# A minibinder for ATP synthase subunit alpha

The starting design is a three-helix minibinder of 67 residues that sits against a mostly helical stretch of ATP synthase subunit alpha.

Binder: SDEEKKERLFEELKEQVERLIRTLVIFEKAGDEKMVEKIINLIISLVIFYIENGVDEDEILKWLFDN

Target: MNVGLSVSRVGSAAQIKAMKQVAGTIKGELAQYREMAAFAQFGSDLDAATQKLLNRGARLVELLKQPQFSPLKTQEQVAVIYAGVNGYLDAIPVNKVRAFEEGLLRFLRDKHADILDGIWAQKSLTDDLKARLKSAVDAFAKSFA

Co-folded model of the target and the binder:
């Protein structure tokens, strides 16, 4: 029996379940994206969420790059992804996304190490840690601008 | 070559999706369904970016369903 060993780099049952959830939604979402991209070419109306997806691609690639000499710890990746999915990068030029990421992580390590330590210790994000993370990312984003 | 570039891009996508899945599980354990939805949408945006840069959509879908 080769299920789970053959082609997957996803190791836990929870991760396998999450991957299947993504696979189950993505085909329809890709078809929807292609329709909206064609309408944008002709200047037709687009909903704001679709336009945000079109604008985020290059920023997400820059945000998620992890050079092999500079890998992120789990708690740092959580913070970076939190900022990425909650719109903090939407106003930032693509060529400044790396500076934003580096600055955010330095800010968290220097001023909010307790948040990072809490995420690592709990391997989860309690309501309290999430609220503190949101507050810290809000504060950094204001100073970055 | 174009085929070597596409292969490299596909490997990059796989690594990034796996990292996003690990983070997704953290928020799922916390019961944060809104964050789970947002991370799924981020994965979709990422896949779209790689398709626009030449990675084959059918290979991506096959990889996703095989996991």
């Amino acid at each position: 029996m080769n299920v789970g060993l053959s082609v997957s780099r996803v190791g836990s049952a929870a991760q396998i379940k999450a991957m299947k959830q993504v696979a189950g939604t993505i085909k329809g979402e890709l078809a929807q994206y292609r329709e909206m991209a064609a309408f944008a070419q002709f200047g037709s109306d687009l909903d704001a969420a679709t336009q945000k997806l079109l604008n985020r691609g290059a920023r997400l690639v820059e945000l998620l790059k992890q050079p092999q000499f500079s890998p992120l710890k789990t708690q740092e990746q959580v913070a970076v992804i939190y900022a990425g999915v909650n719109g903090y990068l939407d106003a930032i030029p693509v060529n400044k996304v790396r500076a934003f990421e580096e600055g955010l992580l330095r800010f968290l390590r220097d001023k909010h190490a307790d948040i990072l330590d809490g995420i690592w210790a709990q391997k989860s994000l309690t309501d309290d840690l999430k609220a503190r993370l949101k507050s810290a990312v809000d504060a950094f984003a204001k100073s970055f601008a | 070559s174009d085929e070597e570039k596409k292969e490299r891009l596909f490997e990059e996508l796989k690594e990034q999706v796996e990292r996003l899945i690990r983070t997704l599980v953290i928020f799922e354990k916390a019961g944060d369904e809104k964050m789970v939805e947002k991370i799924i949408n981020l994965i979709i945006s990422l896949v779209i970016f790689y398709i626009e840069n030449g990675v084959d959509e059918d290979e991506i879908l096959k990889w996703l369903f095989d996991n």

Helix 1 of the binder lies across target M19, L64, V78 and I81. Helix 2 reaches from target V85 to L30 and Y33, and helix 3 covers target A23 to L30. The interface is largely hydrophobic, with salt bridges from binder D32 to target K130 and from binder E57 to target R34.

Nothing here is measured in a lab: the structures are computed, and each effect is judged from the predicted interface. Every swap is made in the binder, and each mutant is built on and compared with the incumbent, the best design so far.

1. V36L scores about level with the starting design, which stays the incumbent. The valine on helix 2 only grazes target Q21, and the longer leucine finds no lasting partner, so this position seems to contribute little to the interface.

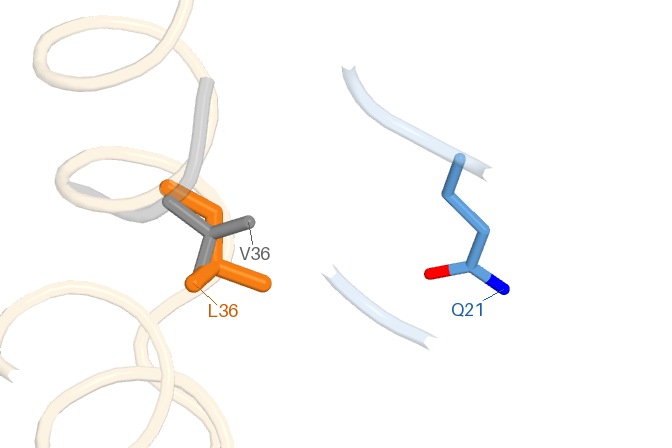
V36L near target Q21, with the old side chain in gray, the new one in orange and target residues in blue. Each close-up shows one of several predicted models, with close polar atoms joined by dashes; a bond that most other predictions lack is treated as absent in the text.

2. A30G is predicted to be helpful and is carried forward. Both alanine and glycine, at the end of helix 1, just brush target S124 and L125. The gains are nearby, where binder I26 picks up target V78 and binder F27 picks up target Y82. Removing the methyl group may let this end of the helix settle closer.

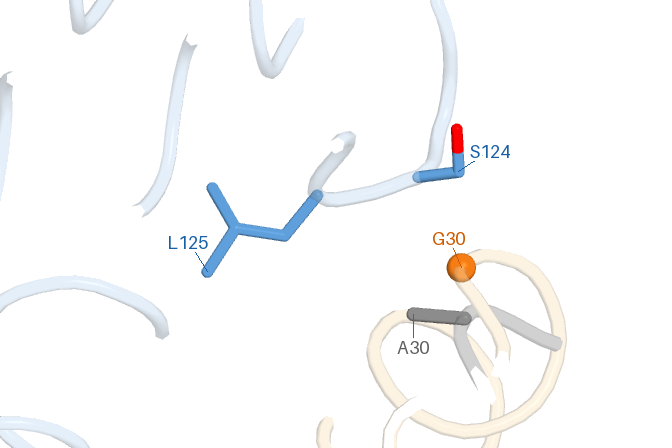
A30G beside target S124 and L125.

3. V17I, L42A and F49Y together score far above the incumbent and replace it. Binder I17 keeps the valine's contact with target M19. On helix 2, alanine gives up most of the leucine's packing against target L60, I81 and V85, while tyrosine extends the phenylalanine's contact from target V61 to G57 and A58. Binder L46 also gains target L60, and binder Y50 gains target V61. Helix 2 may seat better with less bulk at 42, though no single swap can be credited.

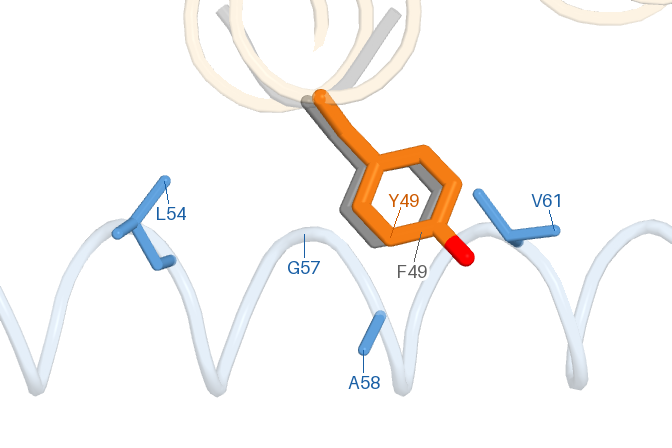
F49Y with target L54, G57, A58 and V61.

4. With E28D, K29L and E57Q, predicted affinity is lower, and the mutant is dropped. Binder positions 28 and 29 have little contact before or after. On helix 3, Q57 still rests on target L30, but its neutral amide cannot keep the salt bridge to target R34. That loss is a plausible cause, as is binder D32 losing its packing against target K130.

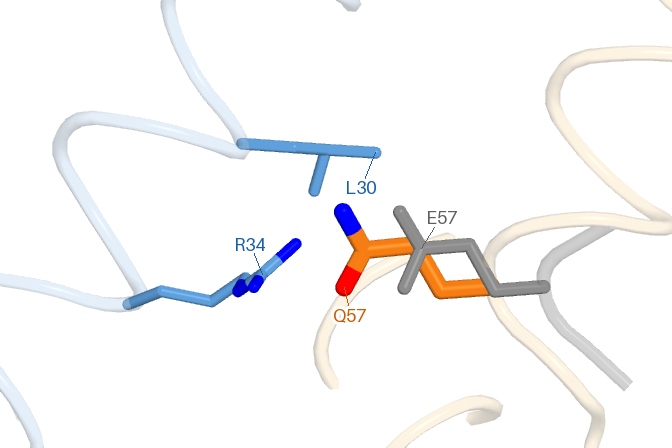
E57Q with target L30 and R34.

5. The mutant carrying I43W, I44T and F65S scores far below the incumbent. Binder W43 reaches only target V22, as the isoleucine did, and T44 keeps target E29 but loses I26. Binder S65 trades a faint contact with target A23 for a hydrogen bond to target K27. The tryptophan may be too bulky, or removing the phenylalanine may loosen helix 3.

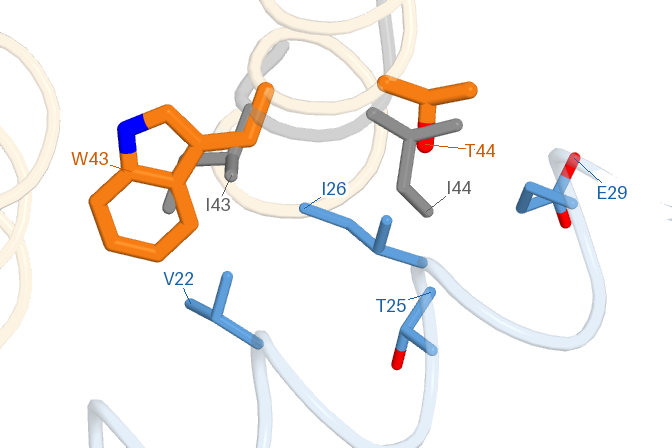
I44T and I43W with target V22, T25, I26 and E29.

6. V25N, K29Y and W63Y are predicted to be harmful as a set. The valine on helix 1 rests on target A14 and Q15, whereas the polar asparagine keeps only Q15. Binder Y29 is as loosely engaged as the lysine, and Y63 still meets target M19. Binder F27 also loses target Y82, so thinner packing along helix 1 may be responsible.

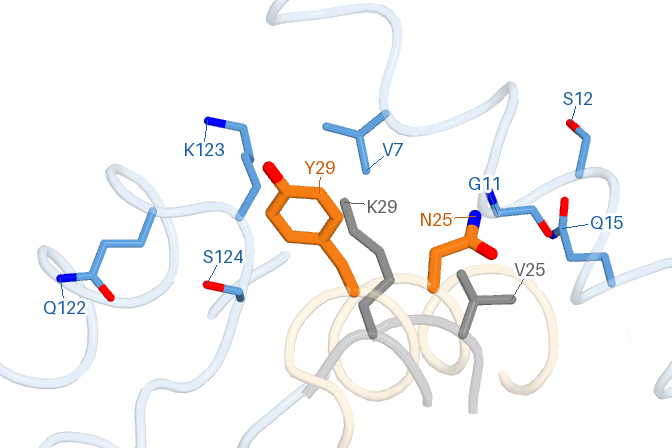
V25N and K29Y with target residues including Q15, K123 and S124.

7. R19K leaves predicted affinity about unchanged and is not adopted here. Like arginine, the lysine on helix 1 donates a hydrogen bond to the backbone of target L64 and lies against target Q66 and Q77. Either long, positively charged side chain appears to serve.

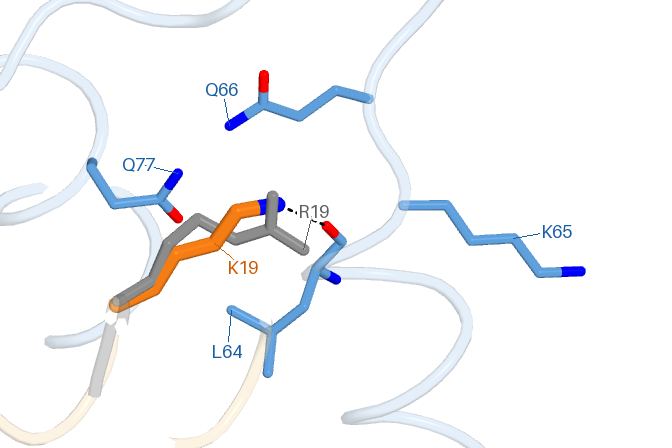
R19K with target L64, K65, Q66 and Q77.

8. Combining Q16M, R19K and L24M gives higher predicted affinity, and all three are carried forward. Binder Q16 touches only target L64, while methionine spreads over target V61, L64 and K65. Binder M24 adds target Q21 to the leucine's contact with A18. Binder K19 keeps its backbone hydrogen bond but leaves target Q66. Since R19K alone makes little difference, the gain probably comes from one or both methionines, whose flexible nonpolar chains can follow an uneven surface.

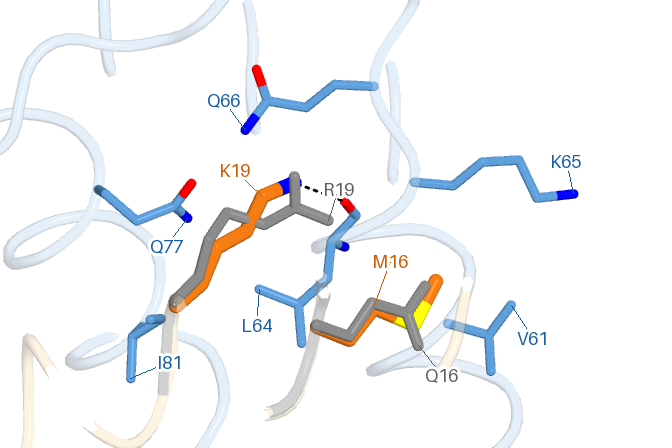
R19K and Q16M with target residues including V61, L64, K65 and Q77.

9. T23L, A42W and I44N put the mutant far below the incumbent. Binder L23 adds target Q77 to the threonine's V78 and I81, and N44 adds a hydrogen bond to target T25. Binder W42 presses on target L60, L63, I81, G84 and V85, where alanine hardly reaches the surface. More contact need not mean a better fit: the larger side chains may prop the helices away, and binder F27 does lose target Y82.

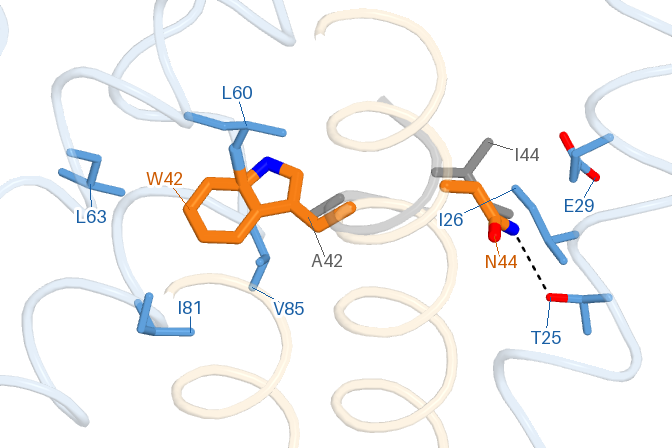
I44N and A42W with target residues including T25, E29, L60, I81 and V85.

10. I21V is predicted to be harmless but brings no gain, so isoleucine stays. One carbon shorter, the valine on helix 1 keeps target Q15 and M19 and lets go of A18. That contact seems dispensable.

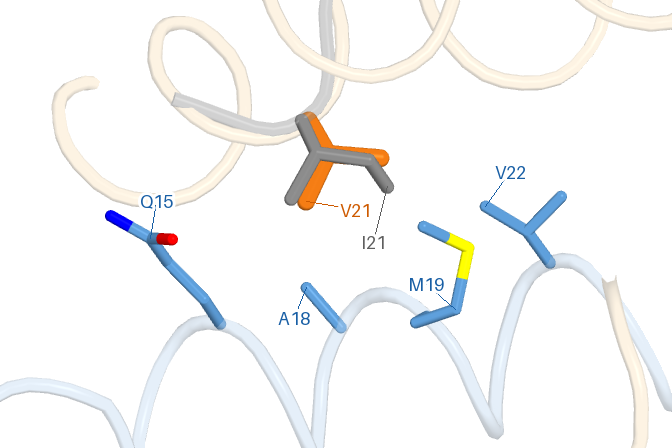
I21V with target Q15, A18, M19 and V22.

11. The mutant with R22Q, T23I and L64A scores below the incumbent. Binder position 22 only skims target Q15 either way, and I23 adds target Q77. On helix 3, alanine meets target A23 but gives up the leucine's hold on target I26. Binder K19 also loses target Q77 and its hydrogen bond to the target backbone. Crowding at 23 or a gap at 64 could account for the drop.

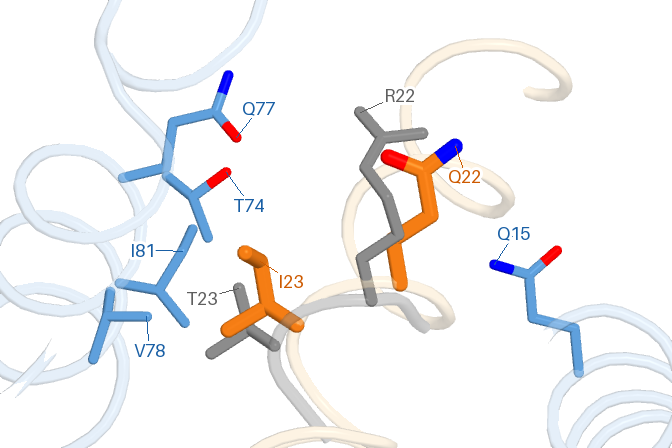
T23I and R22Q with target Q15, T74, Q77, V78 and I81.

12. Predicted affinity is much lower with K19Y, I44G and E57N. Binder Y19 lies against target L64 and Q77 without the lysine's hydrogen bond. Glycine at 44 removes nearly all packing on target I26 and E29, and may destabilize helix 2. Binder N57, short and uncharged, loses the salt bridge to target R34 and most contact with L30. Any of these could contribute.

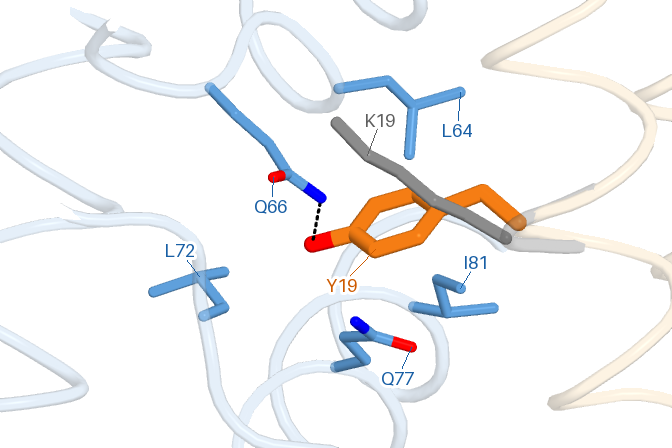
K19Y with target L64, Q66, L72, Q77 and I81.

13. M16L, I26M and I40Y are together predicted to be harmful. Binder L16 keeps only target L64, losing the methionine's reach to V61 and K65. Binder M26 adds target T74, and Y40 moves from target Q21 toward V22, forming hydrogen bonds to T25 and E29. Binder M24 meanwhile loses target A18 and Q21. The new contacts apparently fail to offset the packing lost at 16 and 24.

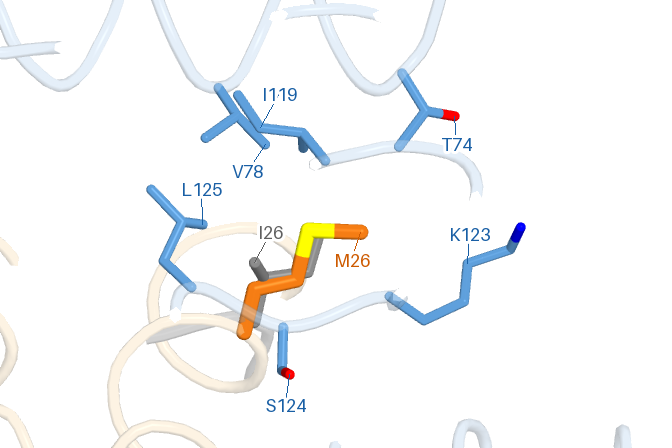
I26M with target residues including T74, V78, K123 and S124.

14. L46R, E57D and L64F score far below the incumbent. Binder R46 forms a hydrogen bond to the backbone of target G57, but loses target L60 and brings a charge into a nonpolar patch. Its neighbor, binder Y49, loses target G57 and A58. Binder D57 keeps the salt bridge but not the contact with target L30, while F64 extends from target I26 to M19, V22 and A23. The arginine is a likely suspect, though it is not tested alone.

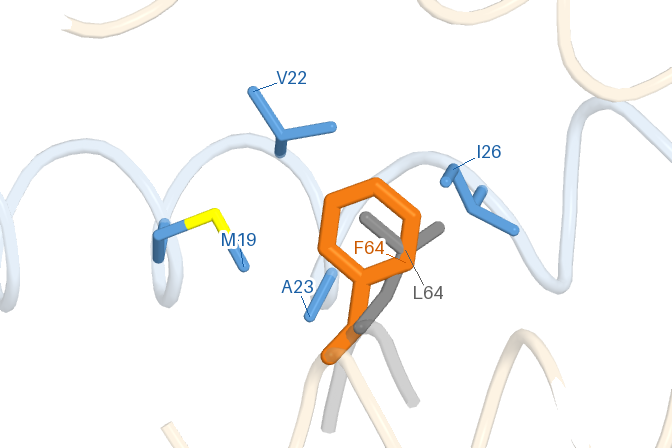
L64F with target M19, V22, A23 and I26.

15. Swapping in K29D, I40L and E52A lowers predicted affinity. Binder D29 slips away from target S124, and L40 exchanges target Q21 for V22 while keeping T25. On helix 2, alanine cannot supply the glutamate's hydrogen bond to target Y33 and hardly meets the ring. Weaker contacts at these edges of the interface may add up.

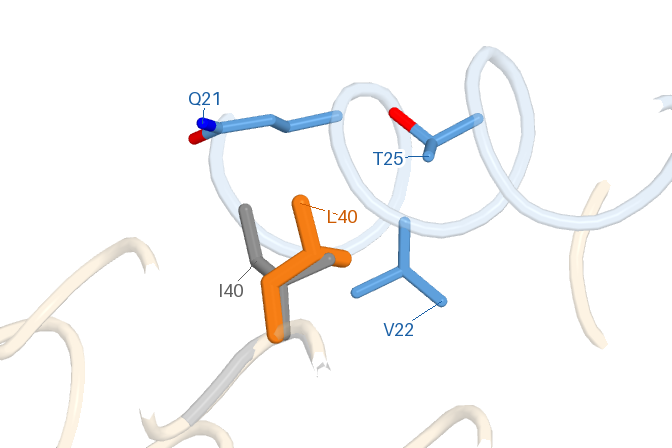
I40L with target Q21, V22 and T25.

16. I44N on its own scores on a par with the incumbent, which is retained. Asparagine lies against target I26 and E29 just as isoleucine does, so the position seems not to require a hydrophobic side chain. This suggests that the large drop in mutant 9 involves T23L, A42W or both.

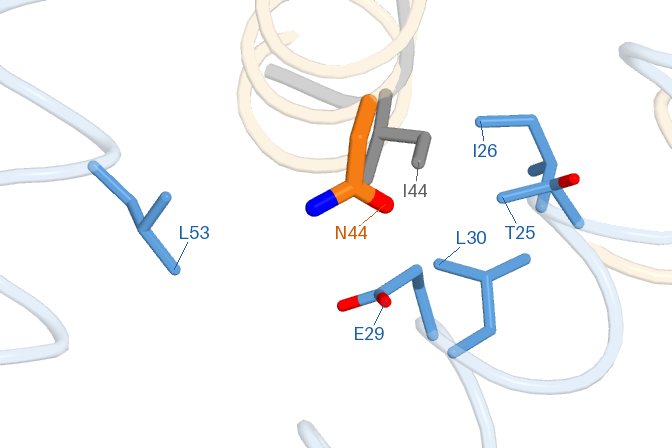
I44N with target T25, I26, E29, L30 and L53.

17. L20R, E52I and E57D are predicted to be very harmful. The mutant cannot be placed on the target with confidence, so its contacts are unknown. In the incumbent, binder L20 sits against target L64 and I81, a nonpolar spot where arginine would probably be costly. The other swaps alter the binder's polar links to target Y33 and R34 and may share the blame.

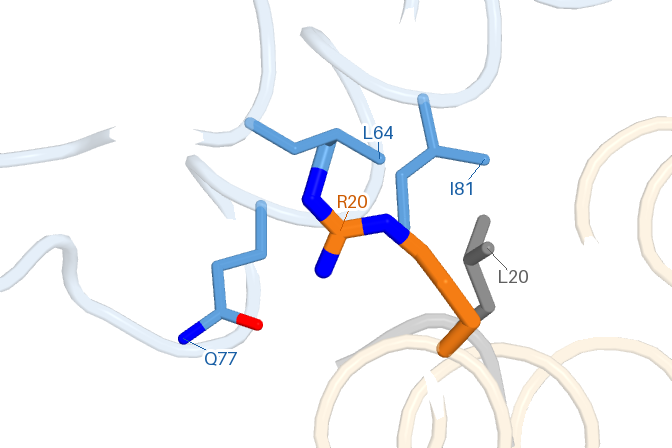
L20R with target L64, Q77 and I81.

18. K29R, I43L and S45Q make little difference to predicted affinity and are not kept. Binder R29 replaces the lysine's contact with target S124 by a hydrogen bond to the backbone of target K123. Binder L43 still meets target V22, and Q45 reaches target R56, which the serine only grazes. The set is tolerated, perhaps because each swap preserves the character of its side chain.

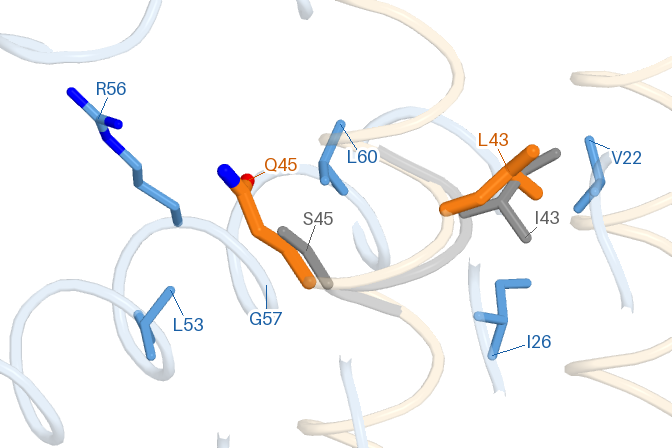
S45Q and I43L with target residues including V22, I26, R56 and L60.

The best design overall is mutant 8, which carries Q16M, V17I, R19K, L24M, A30G, L42A and F49Y. It scores far above the starting design, and its interface is predicted with confidence.

Final design: SDEEKKERLFEELKEMIEKLIRTMVIFEKGGDEKMVEKIINAIISLVIYYIENGVDEDEILKWLFDN

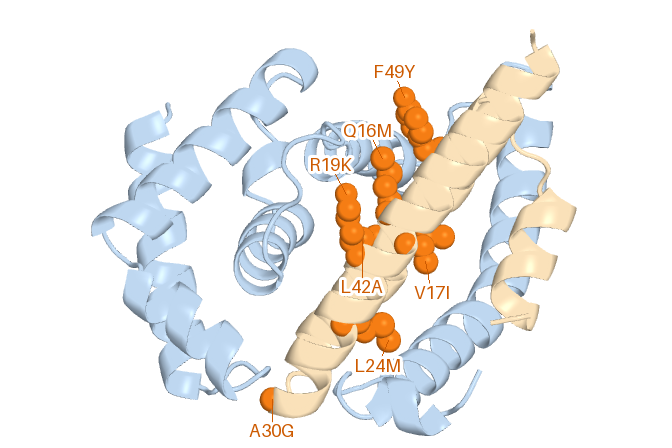
The final complex, with the target in pale blue, the binder in pale orange and the side chains that differ from the start as orange spheres.

Against this target, the predictions favor a broad nonpolar face with carefully sized side chains, although most positions are changed only in combination. Binder M16, L20, L46 and Y49 cover the patch around target L60, V61, L64 and I81. Binder I17, I21 and M24 meet target A18 and M19, binder I26 and F27 cover target V78, and binder V47, I48 and I51 cover target L30. The favored designs have flexible methionines at 16 and 24, an aromatic ring at 49, and small residues at 23, 30 and 42.

Around that face, the predictions favor lysine or arginine at binder position 19 for the backbone of target L64, and binder D32, E52 and E57 for target K130, Y33 and R34. Valine at 21, leucine at 36 and asparagine at 44 are each tolerated. The changes to avoid are those found in mutants with much lower predicted affinity, notably arginine at 20 or 46, tryptophan at 42 or 43, glycine at 44 and a shorter side chain at 57.